Researcher: The target is an ANTAR domain-containing protein from Eubacteriales, possibly just one domain of it, and the binder is an antibody Fv.

Target sequence: MNMTAEKAAYRILVASASDKMVSVLREVLTGPQYRDISCVFTMGDAKRMLVSQTYDILIINTPLKDDFGIQAAIDIAEQHETGILLLVKAEMYEQVSSQVEDYGIVTLARPTTRQDLYTSVKMLSAVQMKIKKLEKEMRRLKERLQEQQTIDRAKWVLVDQRKMSEPDAHRYIEKSAMDRCVRKIRIAEEILRDS

Starting Fv: VH: QVQLQESGPGLVKPSETLSLTCTVSGGSISDNSWSWVRQPPGKGLEWIGYIDLGGKTFYNPSLKSRLTISVDMSKSQFSLTLSSATAADTAVYYCARMNESRYQPGIDYWGQGTLVTVSS VL: DIVMTQSPLSLPVTPGEPASISCRSSQSLDDEYLLPIRAWYLQKPGQSPQLLIYLASKRASGVPDRFSGSGSGTDFTLKISRVEAEDVGVYYCMQDLQGIITFGQGTRLEIK

This is the structural model for those sequences.
């Protein structure tokens, strides 16, 4: 087994009015899993990047010139699976935190300590990894459900158009899949196409 | 309570490597940053470096080329090596906790210190 | 490197009277992103340094309320409202802005 493979890096996008926030993050986040950081300077650019690529974490350093960043963060949280860390001035922290917490957005007052910044990103990253695993499993289950629905429709076509009993239609699909060394979904799709 | 104990040789020959270990008890080594500070006899405090929660090291620029700080989590220890020792490295060496949270940030717990003399 | 300059370097004080020590950094320690550490330490004779004040103005655990700190930007100050004999030692200011720590030269407080 090859034990030299590096731990996969989180894909981190930073939206900040300047690139100084990226410099701070590189000083604070030193593990190899945090090496992949991209920066944009507007919320508009952040939204474009999120459409073109998948990011695990979005860090928003408010305010930005085209958007203060709070409503944009809410919009992104509703549209994307990205974990969101929102940096706000200390005097706005309580108001903003209460406004966004129901959307799963983590807030952090700035200036902040190294430990708080590190811990916030680390905890958010861990939660995002668990969410991605659950979403992958949900997607697999949804695909299996859709597949079974397609197979059931194909059985109904065999019953209706070829005058098979339901047990015989069931067995026909199983036998055809076995004989051709393909999955039952392939047989079902062919049946539906020919109907 | 976090407690810190320096250990290592008290005498180092010139050009050899000065090596010290700090044993941490009463707290978790993985939850803190750890610092070394030294004090030449009769002089003020000089920060050497620290290692943060993520394993990143910060070194005094004047010592950086000779300096290594590391953590051994299994032994609850962190270590200092300073290569090519000279008489200017003679000092009391302190290990310390670097607290990076908002509650009492800074170097808040210090070891007793150990004198290291660099001499032939 | 940020240079920390203390004043005075020697401070003889009559017991019961106030004392004040100032520290000036070579540049402003205020920062938009990382909370700067402005701290004061006391090293009593024969002892390790101990934290007195953190974040410019907050007393560390167990520090008497006769010690207070203030300041921002380039200047911060330690005050002792009534000096006691146990306060003898060398006082150091310290900063940590971006992971490079520097101490002041020290102020020796002595009883006259």
């Amino acid at each position: 087994m090859n034990m030299t493979a590096e731990k996969a890096a989180y894909r981190i996008l930073v939206a900040s009015a300047s690139d100084k926030m990226v410099s701070v993050l590189r000083e604070v986040l030193t593990g190899p899993q945090y090496r992949d950081i991209s920066c944009v300077f507007t919320m508009g650019d952040a939204k474009r990047m999120l459409v073109s690529q998948t990011y695990d974490i979005l860090i928003i350093n408010t305010p930005l010139k085209d958007d203060f960043g709070i409503q944009a963060a809410i919009d992104i949280a509703e549209q994307h699976e990205t974990g969101i860390l929102l940096l706000v001035k200390a005097e706005m922290y309580e108001q903003v935190s209460s406004q966004v917490e129901d959307y799963g957005i983590v807030t952090l007052a700035r200036p902040t300590t190294r430990q708080d910044l590190y811990t916030s990103v680390k905890m958010l990253s861990a939660v995002q990894m668990k969410i991605k695993k659950l979403e992958k499993e949900m997607r697999r289950l949804k695909e299996r459900l859709q597949e079974q629905q397609t197979i059931d429709r194909a059985k109904w076509v065999l019953v209706d158009q070829r005058k098979m009993s339901e047990p015989d239609a069931h067995r026909y699909i199983e036998k055809s899949a076995m004989d051709r060394c393909v999955r039952k979904i392939r047989i079902a799709e062919e049946i539906l196409r020919d109907s | 309570q976090v407690q810190l104990q320096e250990s290592g040789p008290g005498l180092v020959k010139p050009s050899e490597t000065l090596s010290l270990t700090c044993t941490v008890s009463g707290g978790s080594i993985s939850d803190n940053s750890w610092s070394w500070v030294r004090q030449p006899p009769g002089k003020g405090l000089e920060w050497i470096g620290y290692i943060d929660l993520g394993g990143k090291t910060f070194y005094n620029p004047s010592l950086k080329s000779r300096l290594t700080i590391s953590v051994d989590m299994s032994k609850s220890q962190f270590s200092l090596t300073l290569s090519s020792a000279t008489a200017a490295d003679t000092a009391v060496y302190y290990c310390a906790r670097m607290n990076e949270s908002r509650y009492q940030p800074g170097i808040d717990y210090w070891g007793q210190g150990t004198l290291v003399t660099v001499s032939s | 490197d940020i240079v920390m300059t203390q004043s005075p370097l020697s401070l003889p004080v009559t017991p019961g009277e106030p004392a004040s020590i100032s520290c000036r950094s070579s540049q402003s320690l205020d920062d938009e992103y990382l909370l700067p550490i402005r701290a004061w330490y006391l090293q009593k004779p024969g002892q390790s340094p101990q934290l007195l004040i953190y974040l410019a103005s907050k007393r560390a655990s167990g520090v008497p309320d006769r010690f207070s700190g203030s300041g921002s930007g380039t200047d911060f100050t330690l005050k002792i409202s009534r000096v006691e004999a146990e306060d003898v030692g060398v006082y150091y200011c310290m900063q940590d802005l971006q992971g490079i720590i520097t101490f002041g030269q020290g102020t020796r407080l002595e009883i006259k």

Where is the site?

Modeller: It spans a helix bearing K20, M21, V24 and E27, and a stretch running from R110 through a loop into the helix of R114, Q115 and Y118. Binder residues are marked VH or VL and numbered sequentially along each chain; unmarked residues are the target's. All structures and binding effects here come from computation, not experiment.

Researcher: What do VH L53→I in CDR-H2 and VL Y33→V in CDR-L1 do together?

Modeller: The modelled interaction gets stronger, so this design becomes the parent sequence. VH I53 rests against Q115 and Y118, as leucine does. VL V33 gives up tyrosine's contact with R110 and hydrogen bond to N61, but keeps the packing on K20, M21 and V24 and the main-chain bond with T112. VL L35 also reaches T113. A compact hydrophobic side chain may seat this loop better, though either substitution could be responsible.

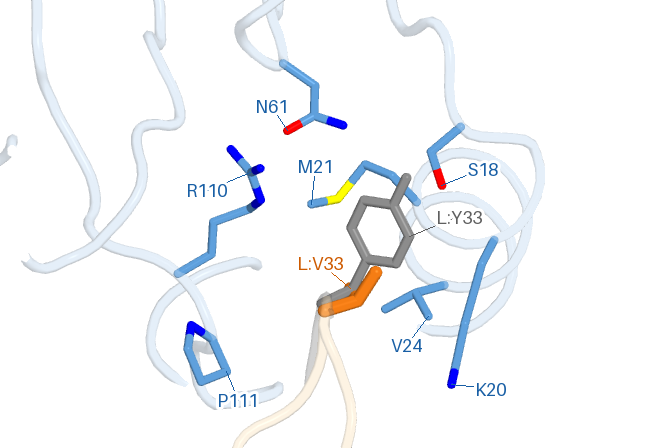
VL Y33→V near K20, M21, V24 and N61, with the old side chain gray, the new one orange and target residues blue. Throughout, dashed lines are the polar contacts of just the one model drawn; the discussion ignores those that don't recur across predictions.

Researcher: And VH N99→H with VL L34→Y?

Modeller: Predicted binding is essentially unchanged, and the parent sequence stays. VH N99, in CDR-H3, only grazes Q115, and histidine finds no lasting contact. VL Y34 keeps leucine's packing on V24 and R114 and adds a hydrogen bond to R114. Lost bonds to T30 and Q115 may offset that.

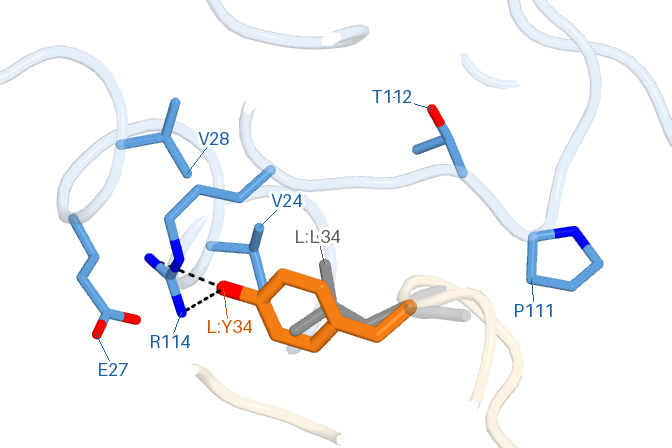
VL L34→Y beside V24, E27 and R114.

Researcher: How about VH D31→G in CDR-H1 with VL L34→N?

Modeller: That is predicted to diminish binding sharply. The complex has no reliable arrangement, so new contacts cannot be read. In the parent sequence, VH D31 merely brushes Q115, whereas VL L34 lies against V24 and R114. Small, polar asparagine may cover that patch poorly, but glycine could also loosen its loop.

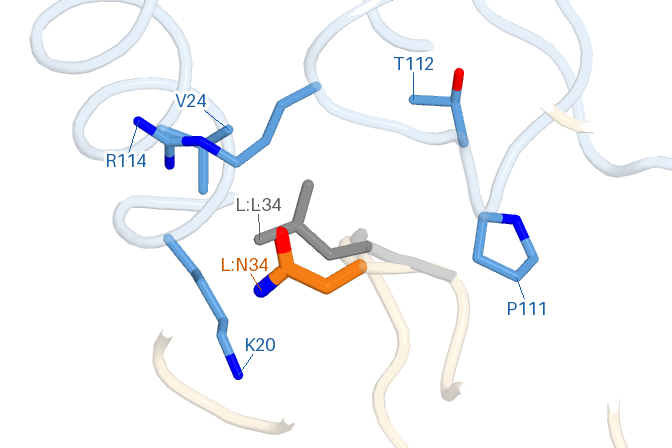
VL L34→N with V24, T112 and R114.

Researcher: What about VL E32→Q and VL L34→I?

Modeller: The modelled interaction weakens. VL position 32 loses its charge and remains marginal near R110, while isoleucine still meets V24 and R114. Across the interface, VH loses contacts with Y118, T30 and Q115. The local contacts don't explain the decline.

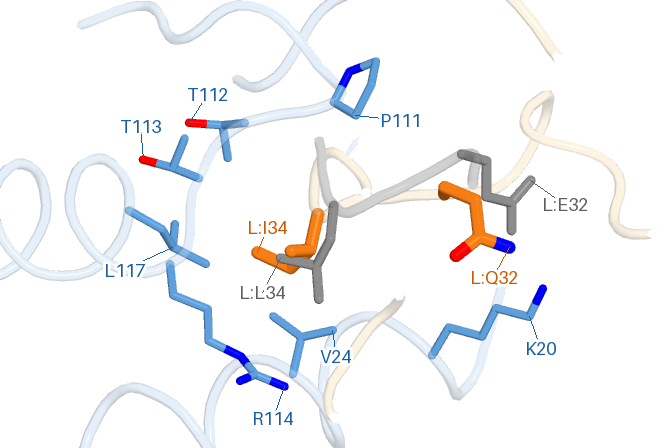
VL L34→I and VL E32→Q near K20, V24 and R114.

Researcher: Suppose we pair VH R102→P in CDR-H3 with VL G99→R in CDR-L3?

Modeller: Predicted binding drops. Proline packs against T113, Q115 and D116 but cannot replace arginine's hydrogen bond to the A109 backbone. Where glycine hardly reaches R114, VL R99 forms a salt bridge with E27 yet sits close to R114's positive charge. Repulsion may counter the new attraction.

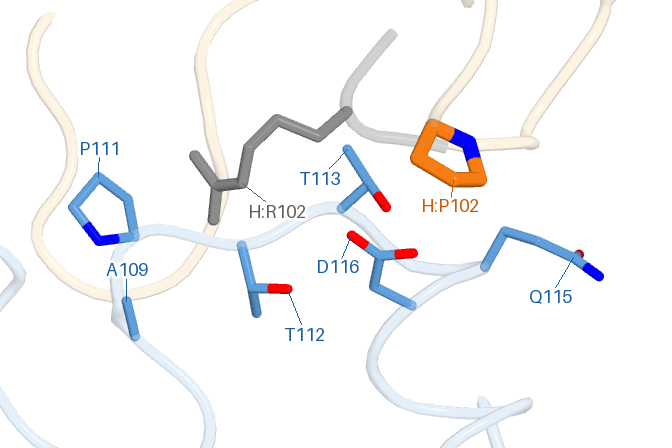
VH R102→P among A109, T113, Q115 and D116.

Researcher: And VH R102→L with VL V33→Y?

Modeller: This pair is also expected to diminish binding. Leucine touches T113 and D116 but, like proline, forfeits the A109 bond. The restored tyrosine regains N61 and R110, while the VL D31 salt bridge to K20 and the VL L35 contact with T113 disappear. That fits a preference for valine, without isolating it.

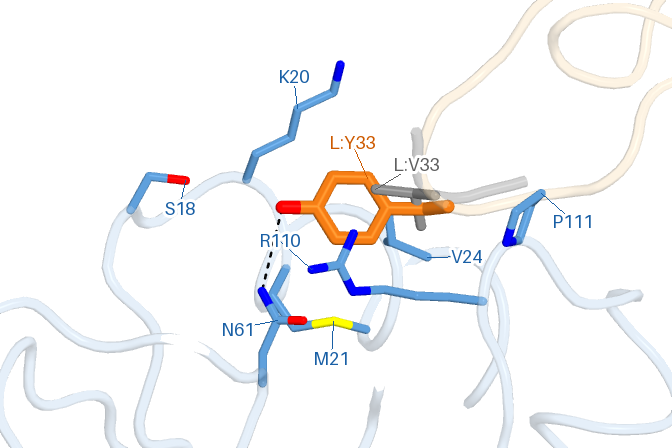
VL V33→Y near K20, M21, N61 and R110.

Researcher: What happens with VH G54→L in CDR-H2 and VL V33→Q?

Modeller: The modelled interaction gets weaker. VH L54 reaches Y118 but loses glycine's backbone bond to T30. VL Q33 bonds to N61 and retains M21 and T112, yet lets go of K20 and V24. A polar bond may be a poor trade for that packing.

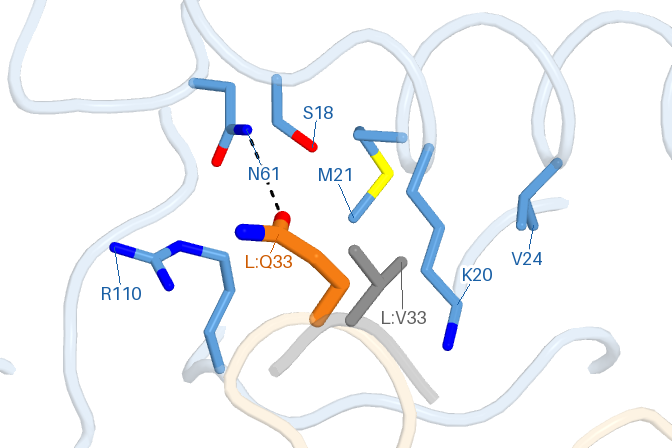
VL V33→Q with K20, M21, V24 and N61.

Researcher: How do VH I53→N and VL L35→V fare?

Modeller: They are predicted to diminish binding. VL V35 preserves leucine's contacts along P111, T112 and T113, including the main-chain bond. VH N53 loses hold of Q115 and Y118, and its neighbours release T30 and E27. Losing hydrophobic bulk at VH position 53 is the likelier cause.

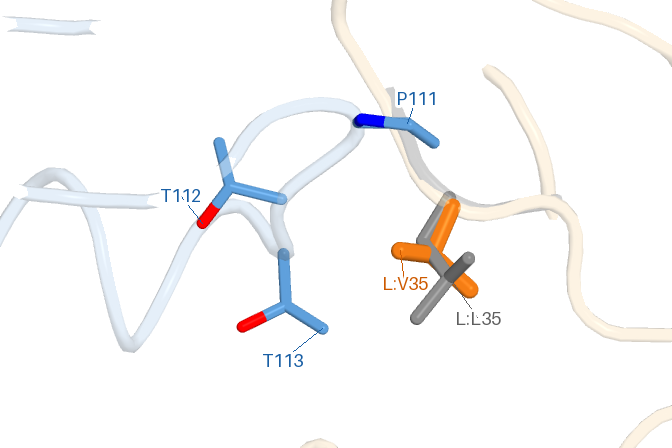
VL L35→V along P111, T112 and T113.

Researcher: What of VH G54→Y with VH E100→Q in CDR-H3?

Modeller: These are predicted to boost binding, and both enter the parent sequence. Tyrosine trades the T30 bond for packing on Y118, T119 and K122, plus a hydrogen bond to T119. Neutral VH Q100 keeps the T113 bond and Q115 packing, but loses its backbone bonding to Q115. The ring's added surface plausibly helps, though the two effects aren't separated.

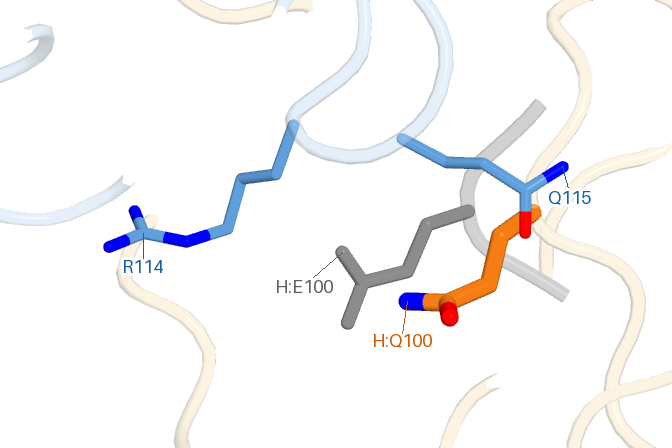
VH E100→Q beside R114 and Q115.

Researcher: And VH S33→Q in CDR-H1 with VH K56→Y in CDR-H2?

Modeller: The modelled interaction becomes much weaker. VH Q33 hydrogen-bonds to Q115, which serine only skims, but VH I53 loses its packing there. VH Y56 gives up lysine's bond to the V28 backbone for glancing contacts with T30, Q33 and Y118. Either larger residue may unsettle CDR-H2.

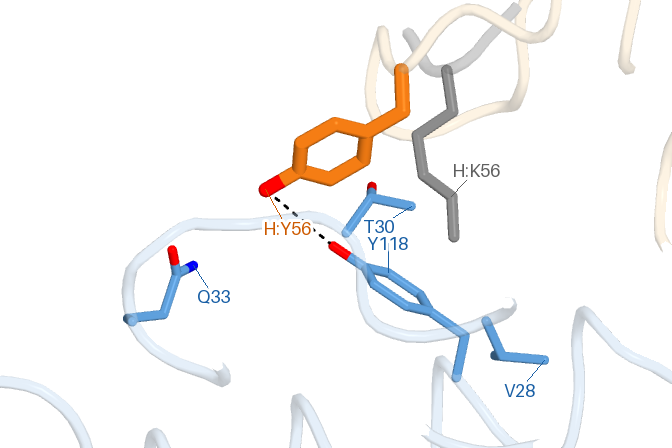
VH K56→Y near V28, T30, Q33 and Y118.

Researcher: What follows from VH D52→Q in CDR-H2 and VL Q98→N in CDR-L3?

Modeller: The modelled interaction strengthens, making this the parent sequence. VH D52 has no steady contact by this stage, and both new residues only brush R114, with VL N98 also grazing K20. The visible change is at VH Y54, which leaves T119 and K122 to pack on E27 and V28 and hydrogen-bond to E27. Removing a nearby negative charge might ease that approach, so the benefit may be indirect.

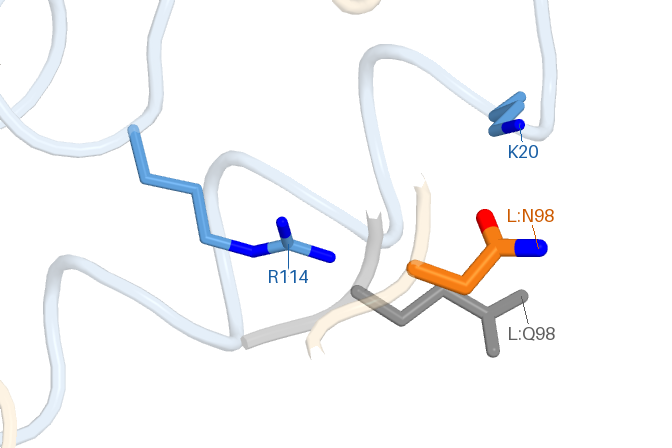
VL Q98→N near K20 and R114.

Researcher: How about VH Y54→I with VL L97→I in CDR-L3?

Modeller: Expected binding falls. VH I54 keeps only Y118, losing tyrosine's reach to E27, V28 and R114; it has neither the broad ring nor the hydroxyl. VL I97 also loses leucine's backbone bond to R114, so both could contribute.

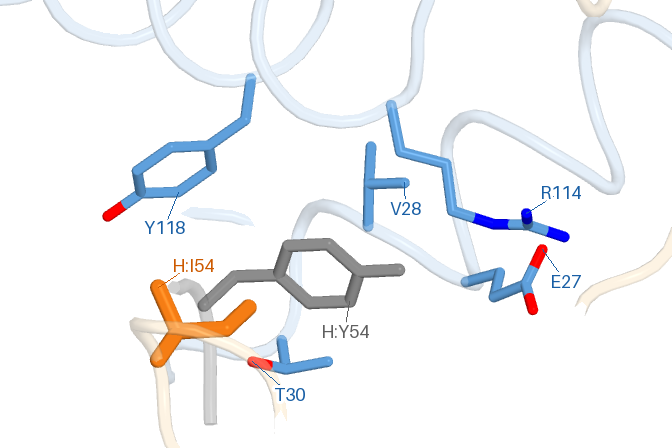
VH Y54→I among E27, V28, R114 and Y118.

Researcher: And VH F58→Y in CDR-H2 with VL N98→Y?

Modeller: Modelled binding holds about level, so neither is kept. VH Y58 adds a hydrogen bond to phenylalanine's packing on E27, and VL Y98 goes from a faint contact to a backbone bond with R114. However, VH Y54 loses E27, suggesting that the tyrosines swap roles.

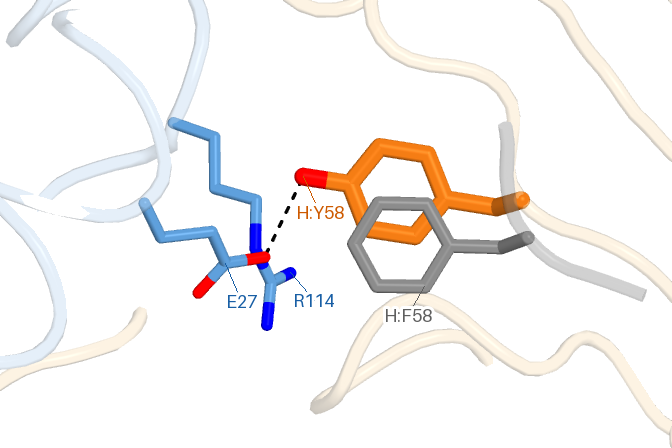
VH F58→Y beside E27 and R114.

Researcher: What do VH Y54→P and VL G99→H give?

Modeller: A weaker modelled interaction. Proline retains none of tyrosine's contacts, and VH K56 and VH F58 lose E27 too. VL H99 bonds to E27 and R114, which glycine's missing side chain cannot do, but this apparently fails to compensate.

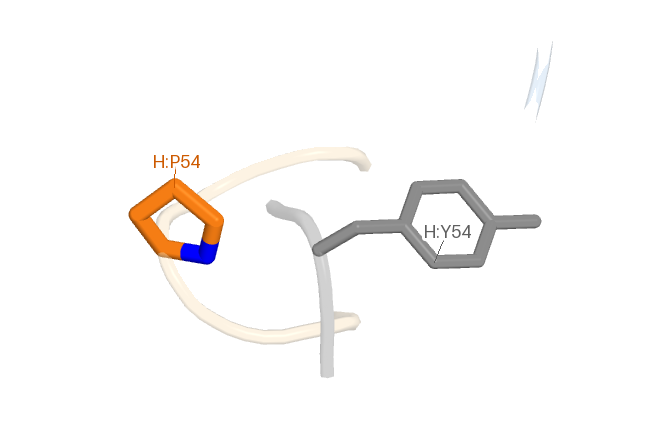
VH Y54→P, with the old binder laid onto the new pose and no target residue close enough to draw.

Researcher: Which design is best overall?

Modeller: The one carrying VH D52→Q, VH L53→I, VH G54→Y, VH E100→Q, VL Y33→V and VL Q98→N. Its predicted binding is far stronger than the starting Fv's, and its interface is modelled with confidence.

Its sequence: VH: QVQLQESGPGLVKPSETLSLTCTVSGGSISDNSWSWVRQPPGKGLEWIGYIQIYGKTFYNPSLKSRLTISVDMSKSQFSLTLSSATAADTAVYYCARMNQSRYQPGIDYWGQGTLVTVSS VL: DIVMTQSPLSLPVTPGEPASISCRSSQSLDDEVLLPIRAWYLQKPGQSPQLLIYLASKRASGVPDRFSGSGSGTDFTLKISRVEAEDVGVYYCMQDLNGIITFGQGTRLEIK

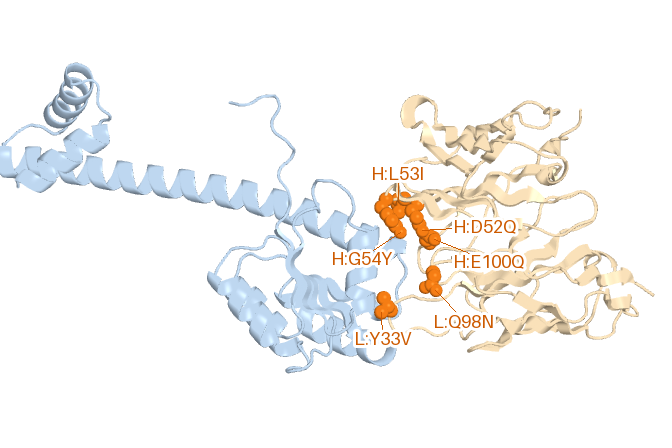
The whole final complex, with the target pale blue, the binder pale orange and side chains that differ from the start as orange spheres.

Researcher: So what does this target want from a binder?

Modeller: Substitutions come in pairs, so individual preferences are inferences. The predictions favor a hydrophobic run in CDR-L1: compact VL V33 against K20, M21 and V24, VL L34 against V24 and R114, and VL L35 along P111 to T113. Main-chain bonds tie this run to T112, and acidic VL D31 pairs with K20.

In CDR-H2, they favor hydrophobic VH I53 on Q115 and Y118, and an aromatic ring with a hydroxyl at VH Y54, spanning E27, V28, R114 and Y118. VH K56 and VH F58 flank E27. In CDR-H3, VH Q100 bonds through its backbone to T113 and Q115, while positive VH R102 meets D116 and the P111 backbone.

They argue against small polar residues at VL position 34 or VH position 53, tyrosine or glutamine at VL position 33, and replacing VH Y54, VH K56 or VH R102 with the side chains tried. Extra hydrogen bonds bring no predicted gain in designs that give up established packing for them.